# Substitutions in a helical minibinder against a Mytilus fucolectin-domain protein

The site poses a problem of mixed chemistry: charged side chains, nonpolar groups and glycine-containing loops lie close together, and a binder has to cover them while paying for the water it strips from polar atoms. The target is the fucolectin tachylectin-4 pentraxin-1 domain-containing protein from Mytilus, possibly just one domain of it. The binder is a helical miniprotein of 74 residues.

Target sequence: MGQTMDKSNDGVSEMVCHFDTNQDYSKSFEYTAVETTDTYRRGRPYKLFGRPGVSSAILTLKIPSNCRVLKLDMTLNHCKTSGNGIIDIMINGRIFREGYSEAERDNFGEQTFDIPVHLLKDENNTITIVLNEESKGVYWLSDIKFELKHTQT

Starting binder sequence: MSMFEKIKEFLRSQIGKKGFKENFEEFFEEMKKDPEFEEFEQIFEFILSRGIKTNKEIKEMIEIVDDMEKIANQ

The two are predicted to dock like this:
Amino acid sequence: MGQTMDKSNDGVSEMVCHFDTNQDYSKSFEYTAVETTDTYRRGRPYKLFGRPGVSSAILTLKIPSNCRVLKLDMTLNHCKTSGNGIIDIMINGRIFREGYSEAERDNFGEQTFDIPVHLLKDENNTITIVLNEESKGVYWLSDIKFELKHTQT
Amino acid sequence: MSMFEKIKEFLRSQIGKKGFKENFEEFFEEMKKDPEFEEFEQIFEFILSRGIKTNKEIKEMIEIVDDMEKIANQ
């Protein structure tokens, strides 16, 4: 079997990029944490966003200009504490989620976001996750996963 | 006594008192002597950064630290 099914369907391909906030895995990602705190679970650090309006993760996702994006999913493995940690998510400077509060309380869980393709651009795409200015709680981030479905031109 | 319990005990002791920042800085310096302190240093910096001044803010921090402990023990 020389080819997978995902390569043969009208030139459609899938790419999965995974980034652990404690490890640098990706040539397709850059990750910068701003004013975050390492907290620990069984010896493994997770990034705590504790300063409203300041604590953030800034991600650069490179989408080659020869890729036409059909679908982009972002999965966050995250949680919040009491006091209702809320976040904002921006894509290329545009609001995608404002005051998002659906992370699980006191337990890490995955949530998947369907990123609108019209918010994406060629090459560098900036995705920003910020603790909301009005947040009374804190927010924790462990992992970020992107699943990209595309055609090559 | 765990570091989380020490922090919560300190916070409870401050309800109704003035001078939280100075009292917390003194507590912070004492906890640096604990061999397990390194993993908690950033939590101490976080608490200091919140600028706690009122009893309500102290009670809110107790809840945050309690949640940190729950997550750490899962």

All structures here are computed, and each change in binding reflects a model's assessment of the interface rather than a measurement.

At the start, Phe46 in the binder's helix 3 rests against target Val138. Helix 4 places Asp67 by target Thr81, Ser82 and Asp106, and both Met68 and Ile71 against target Trp140.

## D67H and I71F

Predicted binding by the D67H/I71F variant trails that of the starting design. Originally, binder Asp67 hydrogen-bonds to target Ser82, while Ile71 sits among target Cys79, Asp106, Phe108 and Trp140. With two rings in their place, the model cannot position the binder reliably. Crowding along helix 4 is plausible, but neither substitution can be singled out. Both are dropped.

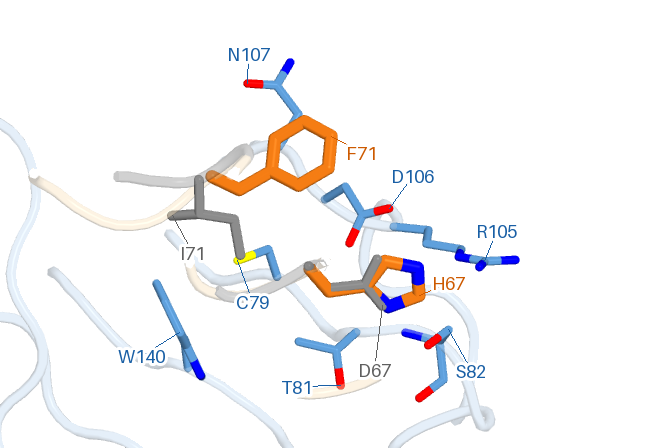
D67H and I71F laid onto the earlier pose near target Cys79, Ser82, Asp106 and Trp140, with old side chains gray, new ones orange and target residues blue. Each close-up shows one of several predicted models, with close polar atoms joined by dashes; some don't hold up in repeat predictions, and the text doesn't count them.

## E39D and R50M

My read on E39D with R50M is probably no real difference in predicted affinity. Both lie in helix 3. Binder Glu39 has no consistent partner, whereas the shorter Asp39 meets target Tyr40. Binder Arg50 only grazes target Lys136, and the uncharged Met50 lies against it. These added contacts bring no evident benefit, so the starting design stays.

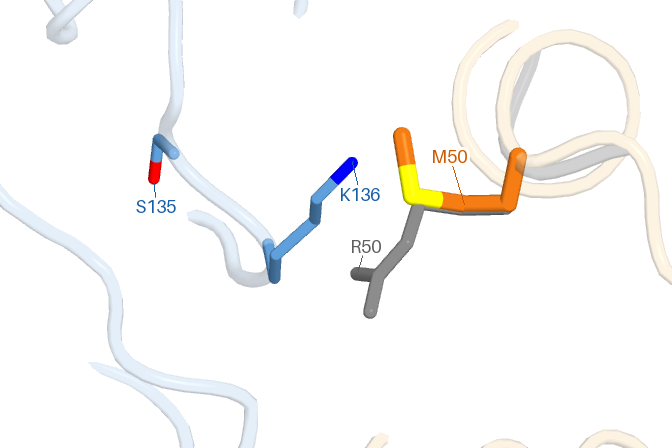
R50M beside target Ser135 and Lys136, with the old binder laid onto the new pose.

## D67L

With D67L in place, the binder is predicted to hold the target about as before. Leucine keeps this helix 4 position against target Thr81 and Asp106 and reaches Trp140, but gives up the hydrogen bonds to Ser82. The pose shifts: binder Arg50 gains a hydrogen bond to the target Gly50 backbone, while binder Ile71 and Gln74 lose their contacts with target Asp106. Added nonpolar contact and relief of charge repulsion may offset those losses. Asp67 stays.

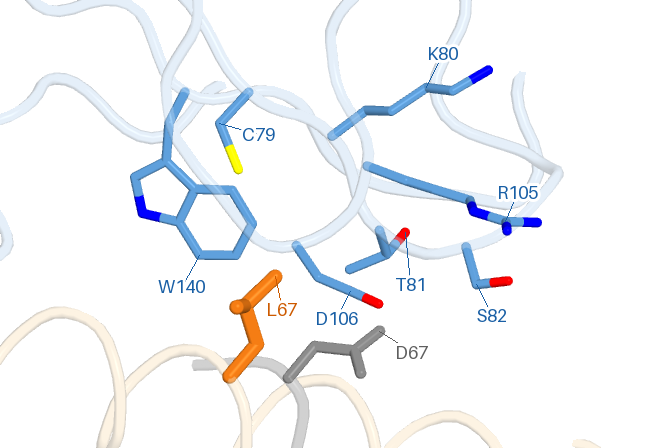
D67L among target Thr81, Ser82, Arg105, Asp106 and Trp140.

## R50F and E63F

Introduced together, R50F and E63F lower the predicted affinity. Binder Arg50 in helix 3 and Glu63 in helix 4 make only glancing contact with target Lys136 and Ser82, respectively, and the variant has no dependable pose. Bulky rings may suit these polar neighbors poorly, though the old contacts are too slight to explain the loss. Neither is kept.

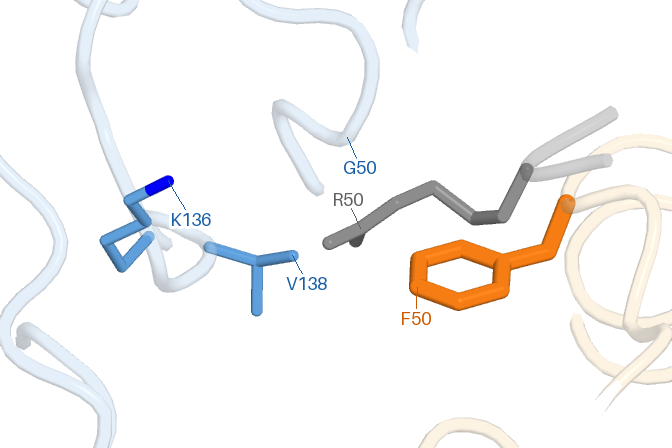
R50F near target Gly50, Lys136 and Val138.

## R50Q

With R50Q, predicted binding improves over the starting design. Where arginine merely brushes target Lys136, binder Gln50 settles against it and hydrogen-bonds to the backbone of target Ser135. Binder Phe46 also picks up target Pro52.

Methionine, tried alongside E39D, reaches Lys136 without a gain, so the useful feature is probably glutamine's neutral amide, which can pair with exposed backbone. R50Q is carried forward.

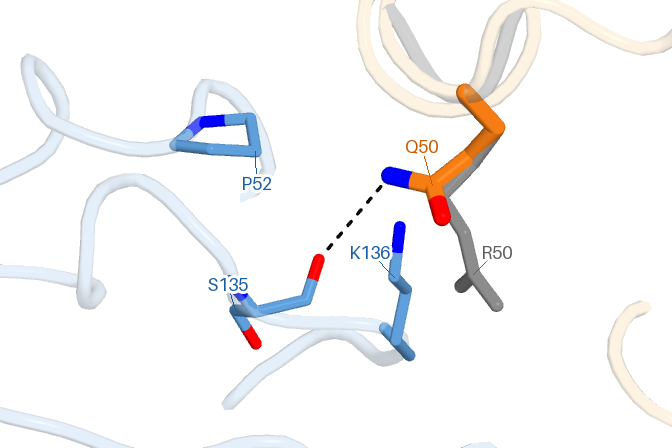
R50Q near target Pro52, Ser135 and Lys136, with the old binder laid onto the new pose.

## I43M and F46M

Versus the best design so far, the I43M/F46M variant is predicted to be a far weaker binder. Before the change, helix 3 sets Ile43 against target Leu48 and spreads Phe46 across target Gly50, Pro52, Lys136, Gly137 and Val138. Afterward, no trustworthy placement emerges. Methionine is nonpolar but flexible, which suggests that shape matters at one or both positions. The pair is discarded.

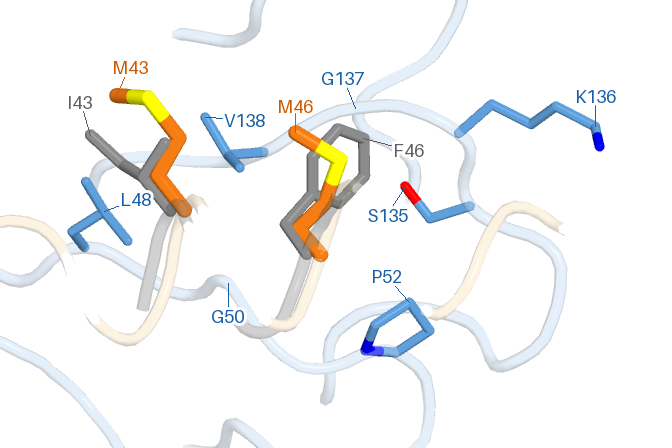
I43M and F46M near target Leu48, Pro52, Gly137 and Val138.

## Q42V and I64V

Computed binding by the Q42V/I64V variant far surpasses that of the best design so far. In helix 3, binder Gln42 hydrogen-bonds to target Ser55 and the backbones of Glu35, Gly50 and Arg51, and touches Thr36, Thr37 and Leu48. Val42 simply rests on target Gly50. In helix 4, Ile64 contacts target Gly83, whereas Val64 meets Thr81. Binder Gln50 also slips off target Lys136.

Losing hydrogen bonds need not hurt, since polar groups must shed water to form them. Compact valines may let the helices seat better, but the credit cannot be divided between them. Both are carried forward with R50Q.

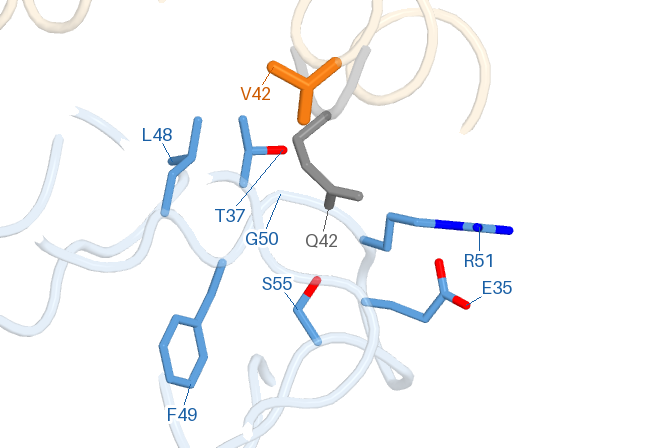
Q42V among target Glu35, Thr37, Leu48, Gly50, Arg51 and Ser55.

## V42P and E45D

I read V42P with E45D as a large loss in predicted affinity. Binder Val42 sits against target Gly50, but Pro42 only skims that residue and Leu48. Binder Asp45 forms a salt bridge with target Arg51, which Glu45 hardly reaches. Proline lacks the backbone NH used in helical hydrogen bonding, so strain in helix 3 may outweigh the new ion pair, although the substitutions are not tested separately. Neither is retained.

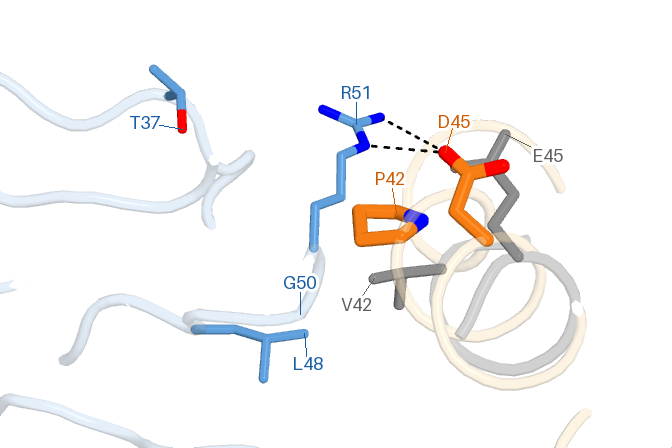
V42P and E45D beside target Thr37, Leu48, Gly50 and Arg51.

## E60Y

Once E60Y is made, the binder is expected to bind much more loosely. Glu60 in helix 4 has only marginal contact with target Ser82. Tyr60 lies against target Gly83 and Lys136 and hydrogen-bonds to their backbones, while binder Phe46 gains target Gly50 and binder Gln50 regains Lys136. The interface looks richer, so the contacts do not explain the result. Glu60 stays.

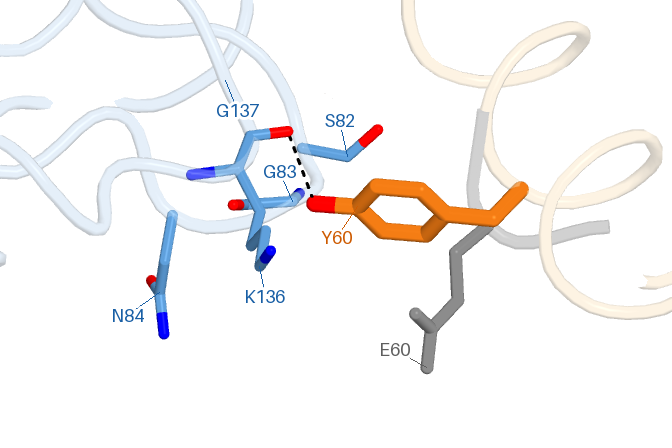
E60Y near target Ser82, Gly83, Asn84 and Lys136.

## V42T

Introduced into the binder, V42T severely compromises the modelled affinity. Threonine touches target Gly50 just as valine does, and binder Gln50 again meets target Lys136. The two side chains have nearly the same shape, with a hydroxyl replacing a methyl, so the likely cost is covering a polar group that finds no hydrogen-bond partner on the target. Val42 remains in helix 3.

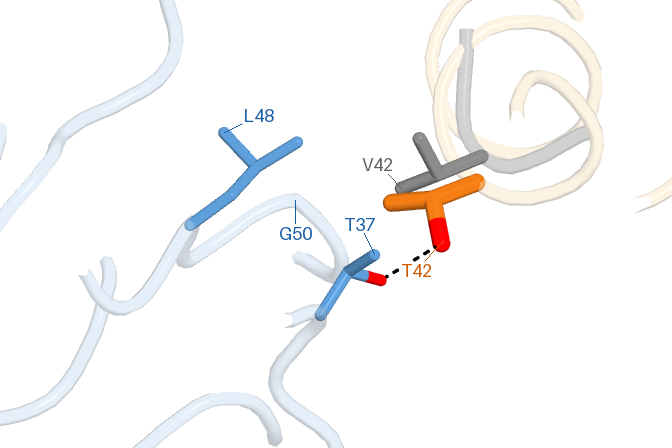
V42T beside target Thr37, Leu48 and Gly50.

## F46A

With F46A, predicted binding deteriorates sharply versus the best design so far. The binder's Phe46 ring spans target Pro52 on one loop and Gly137 and Val138 on another. Cut back to a methyl group, it leaves the model unable to settle on a complex. This lone substitution suggests that the ring anchors helix 3, and Phe46 is kept.

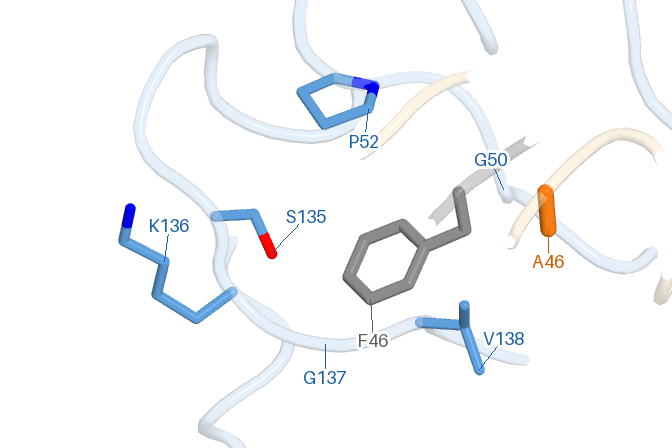
F46A near target Pro52, Gly137 and Val138.

## F46K

Against the best design so far, the F46K variant is computed to be much the weaker binder. Binder Lys46 still reaches target Gly137 and Val138, adds Gly50 and hydrogen-bonds to the backbones of Lys136 and Gly137, but misses Pro52. Binder Val64 gains target Gly137, while Gln50 loses its bond to target Ser135. A flexible, charged chain apparently cannot replace a broad nonpolar face, perhaps because its charge is costly to bury. Lysine is not carried forward.

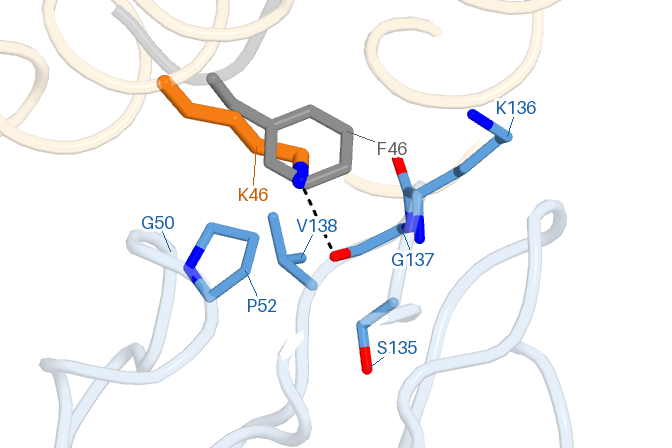
F46K among target Gly50, Pro52, Lys136, Gly137 and Val138.

## F28K and I71A

Predicted binding by the F28K/I71A variant falls far behind that of the best design so far. Binder Phe28 in helix 2 has no lasting target contact, while Ile71 in helix 4 meets target Cys79, Asp106 and Trp140. The variant's placement is too uncertain to read. Alanine may leave a gap at the interface, lysine may disturb the binder's own fold, or both. The pair is dropped.

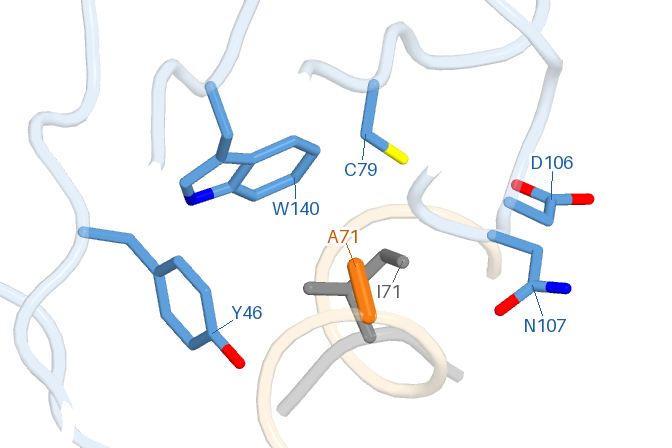
I71A near target Tyr46, Cys79, Asp106 and Trp140.

## M68G and I71F

My read on M68G with I71F is a steep drop in computed affinity. Binder Met68 covers target Val138 and shares Trp140 with binder Ile71, and the variant yields no credible pose. Glycine removes a side chain and tends to loosen helices, while phenylalanine adds bulk. Both variants containing I71F fare poorly, but neither isolates it. Met68 and Ile71 stay.

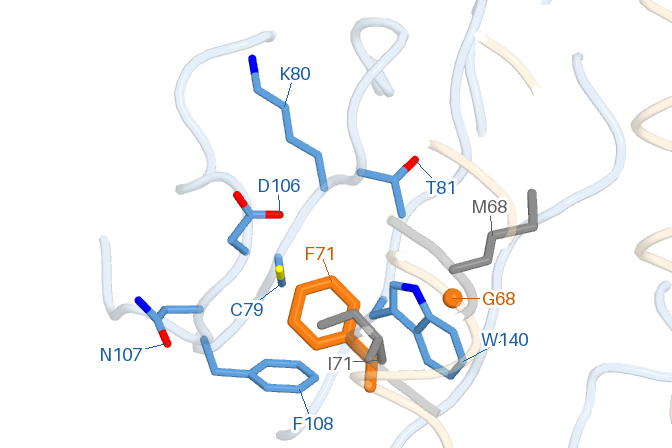
M68G and I71F near target Cys79, Asp106, Phe108 and Trp140.

## K70E and Q74N

With K70E and Q74N installed, the binder is predicted to hold the target far more loosely. Lys70 in helix 4 brushes target Asp106, whereas Glu70 finds no stable partner. The binder's terminal Gln74 hydrogen-bonds to the Asp106 backbone, and Asn74 instead bonds through its own backbone to target Arg41 and Arg42. Extra negative charge near Asp106 or the shorter amide could be responsible. Neither substitution is kept.

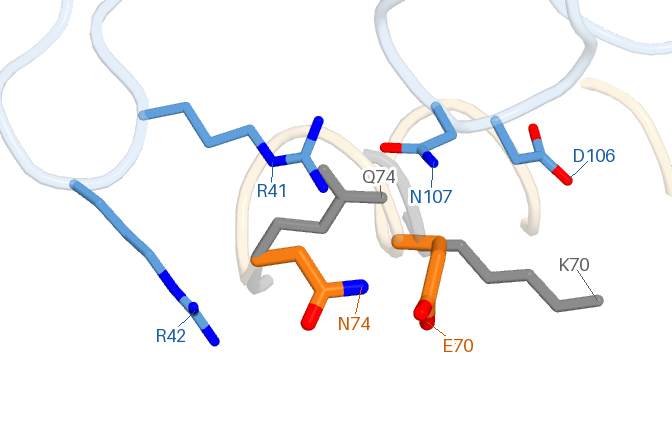
K70E and Q74N near target Arg41, Arg42, Asp106 and Asn107.

## I71T

Introduced alone, I71T greatly reduces the predicted affinity. Binder Thr71 keeps target Trp140 but loses Cys79 and Asp106. Along helix 4, Val64 and Asp67 leave target Thr81, and Asp67 loses its bond to the target Ser82 backbone. Helix 3 meanwhile gains contacts with target Leu48, Gly50 and Arg51. The larger, nonpolar isoleucine seems to keep helix 4 seated, and it stays.

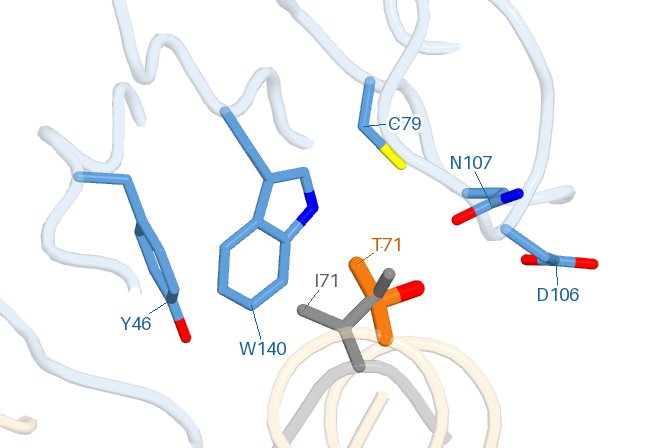
I71T near target Tyr46, Cys79, Asp106 and Trp140.

## The resulting design: Q42V, R50Q and I64V

The best design overall carries Q42V, R50Q and I64V. Its interface is confidently modelled, and it is predicted to bind far better than the start.

Final binder sequence: MSMFEKIKEFLRSQIGKKGFKENFEEFFEEMKKDPEFEEFEVIFEFILSQGIKTNKEIKEMIEVVDDMEKIANQ

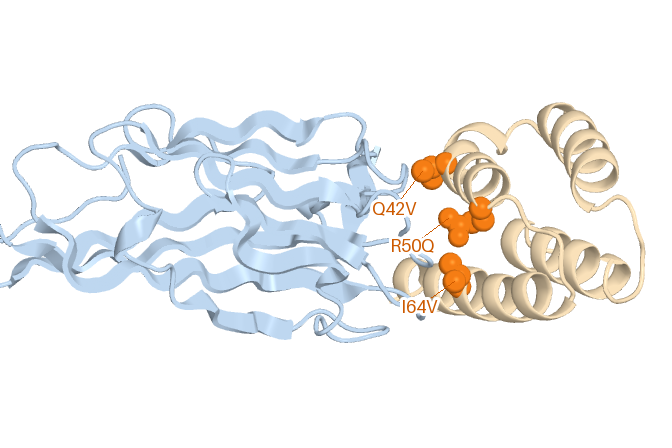
The whole final complex, with the target pale blue, the binder pale orange and the Q42V, R50Q and I64V side chains as orange spheres.

## What this target wants from a binder

On helix 3, the predictions favor phenylalanine at position 46, bridging target Pro52, Gly137 and Val138. They also favor a compact, nonpolar valine at 42 against target Gly50, and a neutral amide at 50 that reaches the backbone of target Ser135.

On helix 4, they favor isoleucine at 71 against target Cys79, Asp106 and Trp140. Binder Met68 on target Val138 and Trp140, Val64 on target Thr81 and the terminal Gln74 at the target Asp106 backbone complete this face, though their support comes only from paired substitutions. Position 67 appears more tolerant: aspartate ends up bonded to target Ser82 and salt-bridged to Arg105 despite the nearby Asp106, yet leucine does about as well in the starting design.

The predictions argue against shrinking the side chains at binder positions 46 and 71, putting polar groups at 42, 46 or 71, or placing tyrosine at 60. More tentatively, they disfavor other added aromatic rings, and proline or glycine within the contact helices. Well-fitted nonpolar side chains appear to matter more here than extra hydrogen bonds or salt bridges.